Side-chain edits in a minibinder against a helix-turn-helix protein from Sphingomonas aurantiaca

Target sequence: MPNERPPTKKEMDAKLGMDTEAPTQQQIAKLLGCSARHIGSLIAAGHLTKGGDMRRLITEWVEYQIGLRREGKSRG

Starting binder: SESEKVLEILLEILTIKIQKIFLDVLIESGYKYDRELPEKLREKIREFGRKFYEENIDFFKEHNISLNRFIEGLEKELEKVIDKYLN

Co-folded model of the target and the binder:
């Protein structure tokens, strides 16, 4: 990039191929390795926020997956 | 500095990848939260960081971000994820 000033977050997303502001369900599914239909069902069930950006959605997805398995350790 | 601002924005974007790597490693371990898990995560993050740096070398050189500074930033972000889910 020939720009001498800091790029914006949107410009970096474009350079890095990571459309994070308003991902489609298909883009979310591709990142997470599941079907877009599955993403839609998780949104309908309230586990993922409808219209959420990618950063929020990956966090929610991680928490959902961990919650399915129950943590066996106490937190120090 | 301008380099630090660029790095901060980049690291914010890459938290998506860090969390994905975190979950992938956790699934591979069978959700076994043993003492070796944090170091395995650090190794995977360094591996990702070196590959990402190589693939985008012109970007990092343009903004004067060294590999070591980039890896340090990734590890700092990983420690936040470790603190949230493993401690």
């Amino acid at each position: 990039m020939p720009n001498e000033r800091p790029p914006t977050k949107k410009e970096m997303d474009a350079k890095l191929g990571m459309d994070t502001e308003a991902p489609t369900q298909q883009q979310i599914a591709k990142l997470l390795g599941c079907s877009a239909r599955h993403i839609g069902s998780l949104i309908a069930a309230g586990h993922l926020t409808k219209g959420g950006d990618m950063r929020r959605l990956i966090t929610e997805w991680v928490e959902y997956q961990i919650g399915l398995r129950r943590e066996g350790k106490s937190r120090g | 500095s301008e380099s630090e601002k660029v790095l901060e924005i980049l690291l914010e974007i890459l938290t998506i990848k860090i969390q994905k790597i975190f979950l992938d490693v956790l699934i591979e371990s069978g959700y076994k939260y043993d003492r070796e898990l944090p170091e395995k995560l650090r190794e995977k993050i360094r591996e990702f960081g070196r590959k990402f740096y190589e693939e985008n070398i012109d970007f990092f050189k343009e903004h004067n971000i060294s590999l070591n500074r980039f890896i340090e930033g990734l590890e700092k972000e990983l420690e936040k994820v470790i603190d949230k889910y493993l401690n």

All structures and effects on binding described here were computed, reflecting how a prediction model judged each interface rather than any measurement.

1. Glu2Met/Leu23Phe/Phe52Leu was predicted to impair binding relative to the starting design, which served as the reference. The edits placed methionine and phenylalanine in the binder's first helix and a smaller side chain in its second. Neither design had a reliable placement on the target, so no contact could explain the difference.

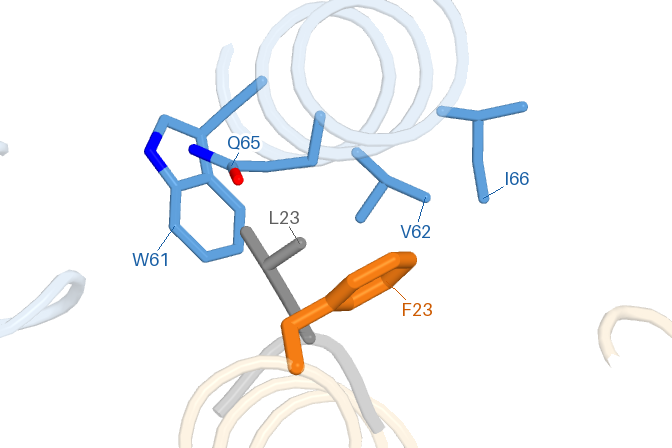
Binder edit Leu23Phe, with the old side chain in gray, the new one in orange, and target Trp61, Val62, Gln65 and Ile66 in blue. The close-ups each come from a single predicted structure, whose polar contacts are dashed; the description keeps to bonds found in a majority of the models.

2. Gly30Leu underperformed in silico. Replacing a glycine may have restricted the binder loop that held it, but the binding mode was uncertain both before and after.

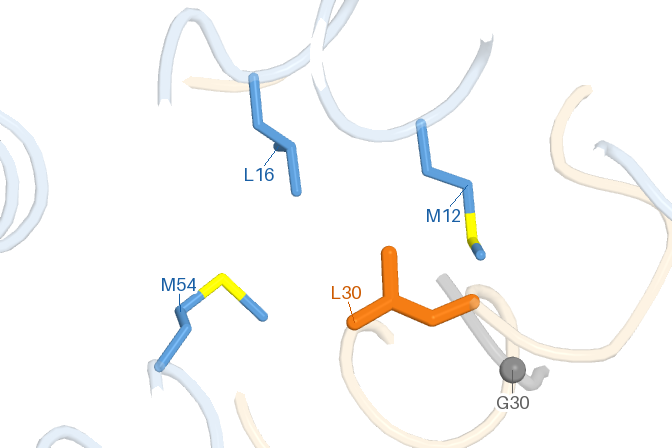
Gly30Leu near target Met12, Leu16 and Met54, with the old binder overlaid on the new pose.

3. Leu23Asp was computed to be unfavorable. It put a charged residue that forms helices poorly in place of a hydrophobic one in the first helix, and the complex remained poorly defined.

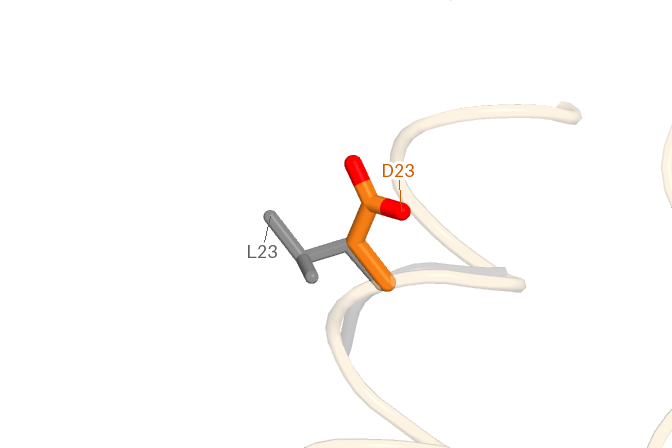
Leu23Asp, with the old binder overlaid on the new pose and no target residue close enough to draw.

4. Val6Ile/Leu23Asn was inferior by the score. One first-helix side chain grew and another became polar, but without a trustworthy pose neither could be blamed. The starting design remained the reference.

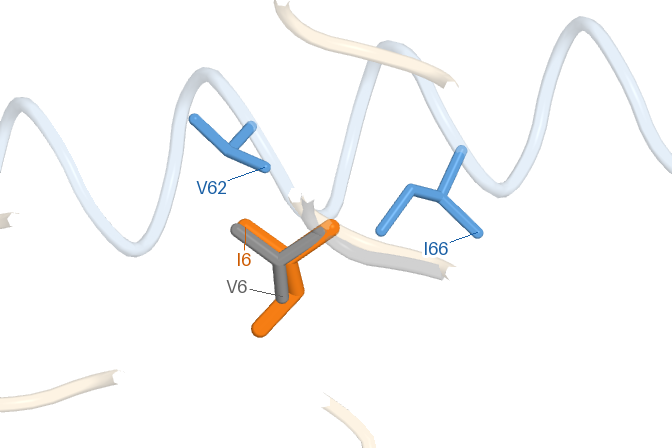
Val6Ile near target Val62 and Ile66, with the old binder overlaid on the new pose.

5. Glu2Tyr was predicted to improve binding greatly. A well-defined complex appeared, with the tyrosine, at the start of the first helix, lying against Glu4, Arg5 and Pro6 in the target's N-terminal loop. Aromatic rings pack well against proline and the aliphatic parts of long side chains, and removing a negative charge near target Glu4 may also have helped. This variant became the reference.

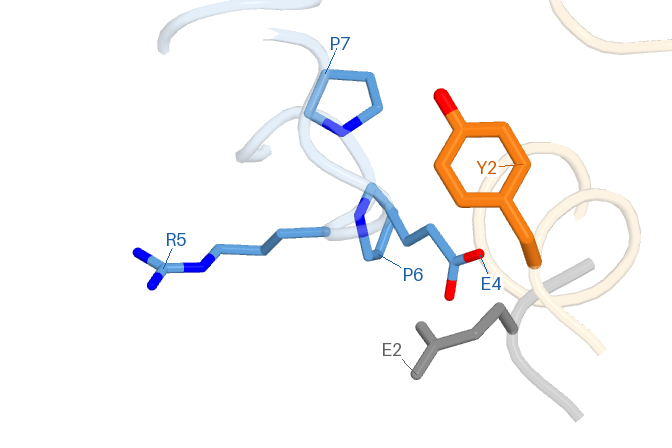
Glu2Tyr beside target Glu4, Arg5, Pro6 and Pro7.

6. Tyr2Phe/Leu10Met was a poorer predicted binder. The phenylalanine kept the tyrosine's partners, and the methionine, like the leucine, touched target Met12. Elsewhere, binder Lys17 reached target Met18, while binder Ile13 and His63 parted from target Lys9 and Pro7, respectively. The cost could have come from the missing hydroxyl, the more flexible methionine, or both.

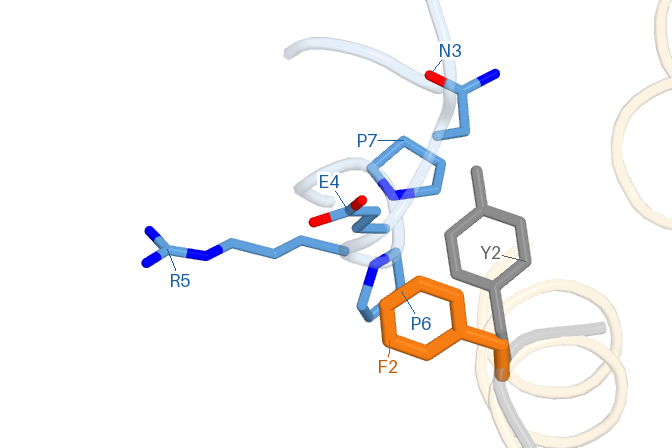
Tyr2Phe beside the target segment from Asn3 to Pro7.

7. Glu12Arg/Tyr33His underperformed by a wide margin, and the pose became uncertain. Glu12, in the binder's first helix, had formed a salt bridge with target Lys9, whereas Tyr33, in a binder loop, had only grazed target Ile66. Placing a positive charge near the lysine was the likelier cause, though it was not tested alone.

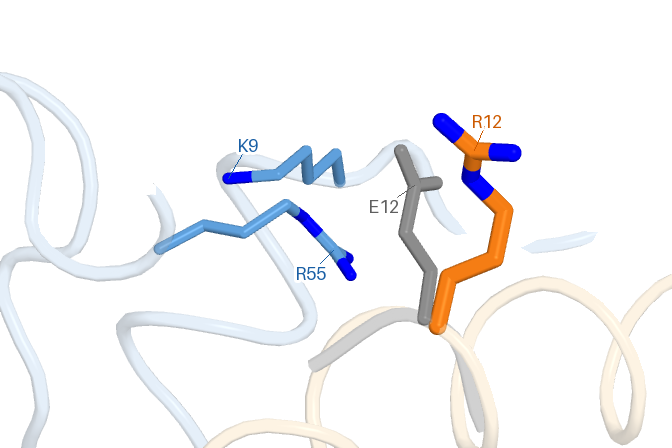
Glu12Arg near target Lys9 and Arg55.

8. Lys20Glu/Phe59Tyr was computed to be highly unfavorable, leaving no dependable pose. Binder Lys20 had rested on target Leu32, and Phe59, in the binder's second helix, on target Met12 and Lys15. Glutamate offered a shorter hydrocarbon stem and the opposite charge, while tyrosine added a hydroxyl to a packed ring. Either might have disturbed the fit.

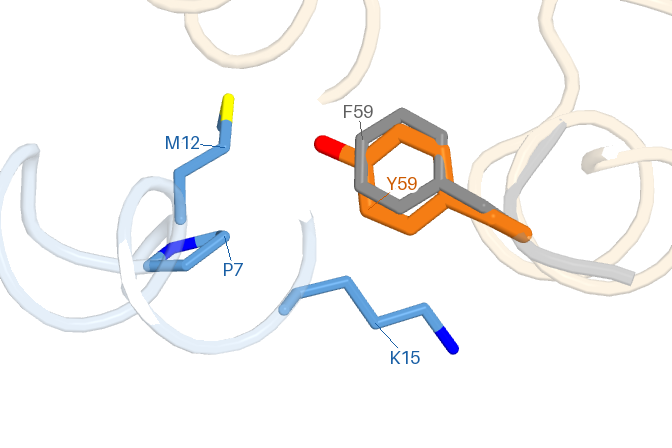
Phe59Tyr near target Pro7, Met12 and Lys15, with the variant overlaid on the earlier pose.

9. Ile13Val/Tyr85Trp was far inferior by the score, and its placement was unreliable. Binder Ile13 had packed against target Lys9, Met12 and Leu16. Tyr85, in the binder's third helix, had covered target Val62, Glu63 and Ile66 and hydrogen-bonded to the glutamate. Valine may have left a gap, or tryptophan may have been too bulky.

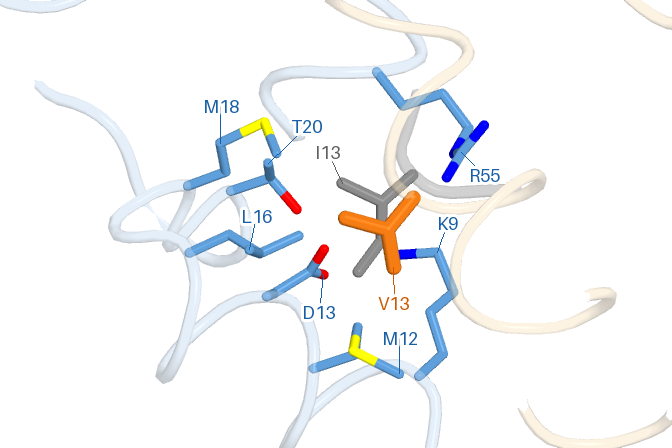
Ile13Val among target residues including Lys9, Met12, Asp13, Leu16 and Met18.

10. Ile9Tyr was predicted to impair binding severely. The isoleucine, in the first helix, had fitted against target Lys9 and Met12, and with tyrosine the model no longer settled on a pose. This single edit suggested that the site suited a compact aliphatic group and lacked room for a large ring.

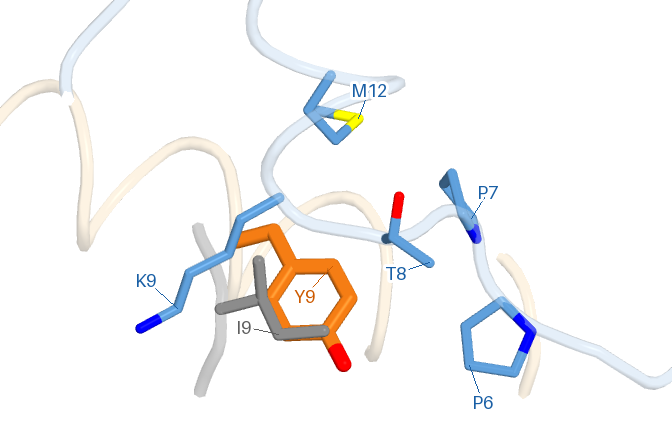
Ile9Tyr beside target Pro6, Pro7, Thr8, Lys9 and Met12.

11. Leu10Pro/Leu26Asn was a much poorer predicted binder, with no clear docking position. The two leucines had touched target Met12 and Ile66, respectively. Proline probably distorted the first helix, and asparagine was a poor match for a hydrophobic partner, but their effects could not be separated.

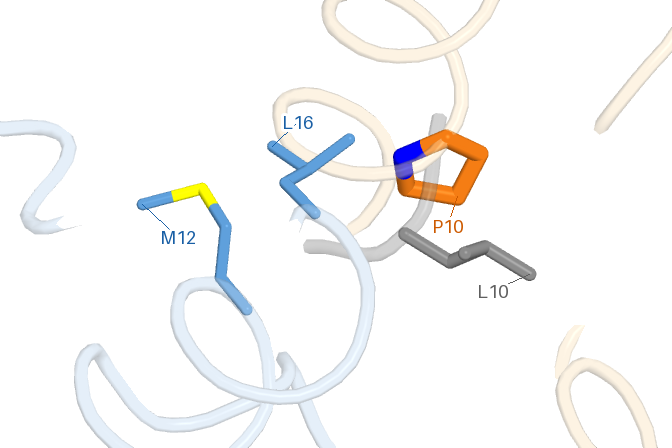
Leu10Pro near target Met12 and Leu16.

12. Gln19Glu/Phe59Leu outperformed the reference in silico and replaced it. Binder residue 19, in the first helix, stayed against target Ile58 but lost a hydrogen bond to target Thr59. The smaller Leu59 kept target Met12 and released target Lys15. Binder Glu12 gained packing with target Lys9 and a backbone hydrogen bond involving target Arg55, and binder Ile13 reached target Asp13, while binder Lys84 and Tyr85 lost their polar links to target Glu63. The new negative charge may have suited nearby target Arg55, but these mixed changes offered no clear explanation.

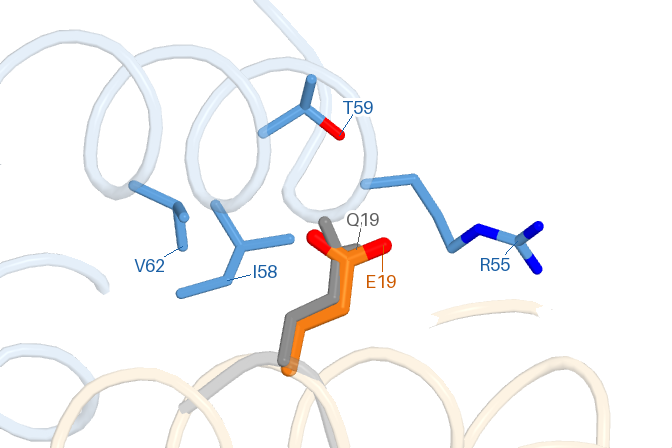
Gln19Glu near target Arg55, Ile58, Thr59 and Val62.

13. Ile13Leu/Thr15Val/Glu55Lys was superior by the score and became the reference. Binder Leu13 retained target Lys9, Met12, Asp13 and Met18 but gave up Leu16, and binder Leu14 newly met target Met18. Binder Val15 lay against target Arg55, as the threonine had, perhaps matching the arginine's aliphatic stem better. Lys55, in the binder's second helix, stayed clear of the target, like its predecessor. The backbone hydrogen bond between binder Glu12 and target Arg55 disappeared, as did the packing of binder Lys84 on target Thr59.

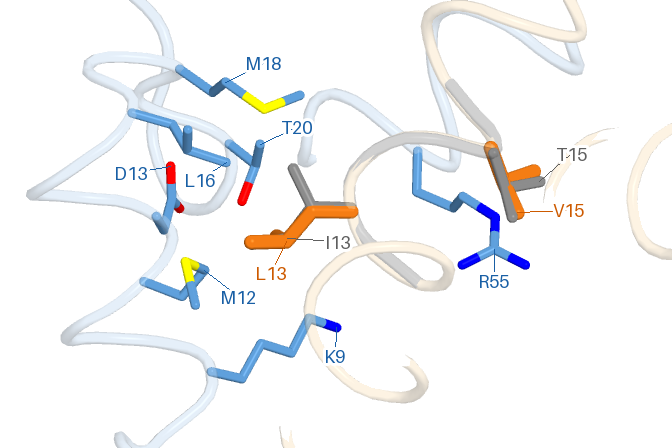
Ile13Leu and Thr15Val near target Lys9, Met12, Asp13, Leu16, Met18, Thr20 and Arg55.

14. Lys5Tyr/Ile16Gln was computed to be strongly unfavorable, and confidence in the pose was lost. Binder Lys5 had touched target Pro6, while Ile16, midway along the first helix, had nestled among target Thr20, Leu31, Met54, Arg55 and Ile58. Putting a polar amide in that largely hydrophobic pocket was the more plausible cause, although the tyrosine may have contributed.

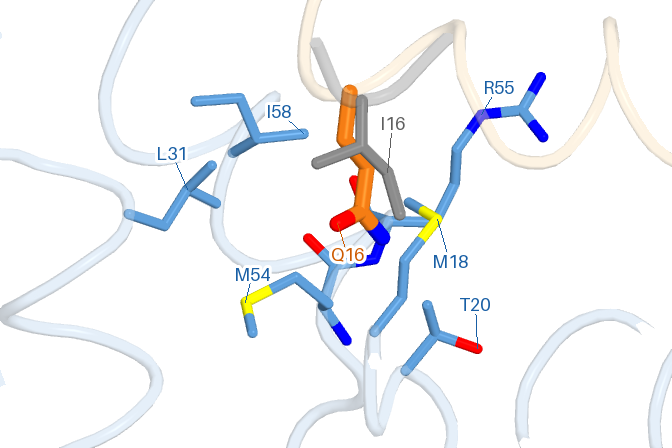
Ile16Gln among target Met18, Thr20, Leu31, Met54, Arg55 and Ile58, with the variant overlaid on the earlier pose.

15. Tyr85His left predicted binding essentially unchanged, and the reference was kept. Histidine preserved the packing on target Val62 and Ile66 and added a hydrogen bond to target Glu63, while binder Lys84 again touched target Thr59. The new polar contact may merely have offset the smaller ring.

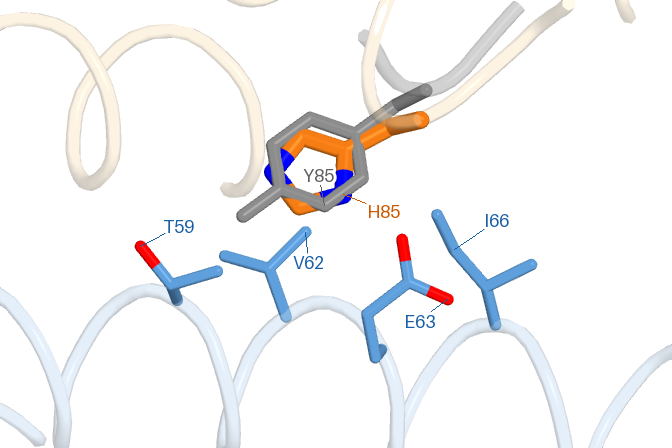
Tyr85His near target Thr59, Val62, Glu63 and Ile66.

16. Leu13Ile/Val15Thr/Tyr33Gly underperformed in silico. Binder Ile13 regained target Leu16, but binder Leu14 lost target Met18, Thr15 only brushed target Arg55, and Gly33 gave up the tyrosine's faint contact with target Ile66. The result was consistent with a preference for Leu13 and Val15, though the glycine could also have loosened the binder's loop.

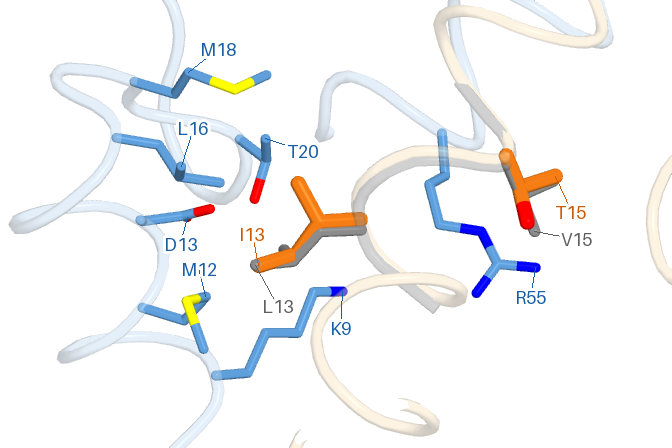
Leu13Ile and Val15Thr near target Lys9, Met12, Asp13, Leu16, Met18, Thr20 and Arg55.

17. Leu23Ile was predicted to improve binding and was adopted. The isoleucine kept target Val62 and Gln65 but no longer touched Trp61. Binder Ile27 and loop residue Tyr31 now packed against target Gln65, and the tyrosine hydrogen-bonded to its backbone, although binder Glu19 lost an apparently intermittent hydrogen bond to target Thr59. Moving the side-chain branch nearer the backbone may have let the end of the first helix sit closer to the target.

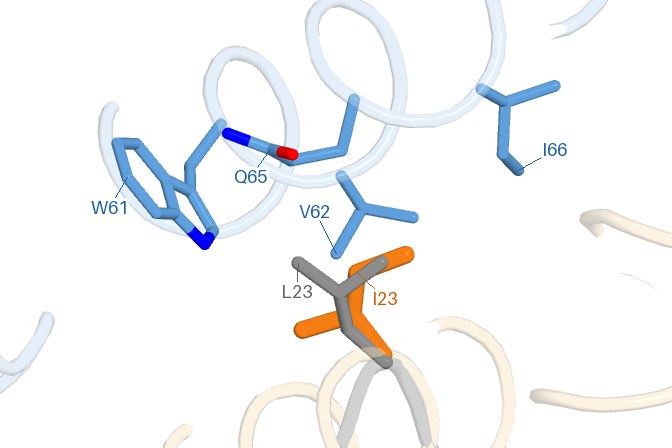
Leu23Ile beside target Trp61, Val62, Gln65 and Ile66.

The best design overall was variant 17, which carried Glu2Tyr/Ile13Leu/Thr15Val/Gln19Glu/Leu23Ile/Glu55Lys/Phe59Leu. It had a confidently modelled interface and was a far better predicted binder than the starting design.

Final binder: SYSEKVLEILLELLVIKIEKIFIDVLIESGYKYDRELPEKLREKIREFGRKFYEKNIDLFKEHNISLNRFIEGLEKELEKVIDKYLN

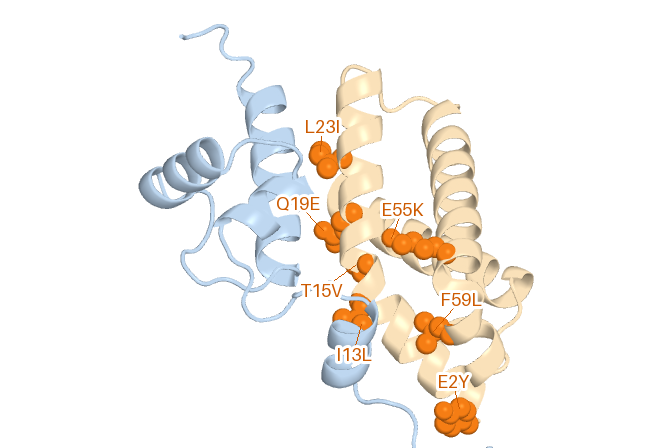
The final complex, with the target in pale blue, the binder in pale orange, and side chains that differ from the start as orange spheres.

For this target, the predictions favored a long first helix with a largely hydrophobic face. At one end, binder Tyr2 supplied a ring for target Glu4, Arg5 and Pro6. In the middle, they favored aliphatic side chains: binder Ile9 and Leu13 against target Lys9 and Met12, Val15 against target Arg55, and Ile16 in the pocket lined by target Leu31, Met54 and Ile58. Farther along, binder Phe22, Ile23, Leu26, Ile27 and Tyr31 covered target Val62, Gln65 and Ile66. The other helices added support through binder Phe52 on target Leu16, Leu59 on target Met12, and either tyrosine or histidine at position 85 on target Val62 and Ile66.

The clearest thing to avoid was a bulky ring at binder position 9. On weaker evidence, because the edits came in combination, the predictions also disfavored proline within the first helix, polar residues at binder positions 16 and 26, charge reversals at 12 and 20, and valine at 13.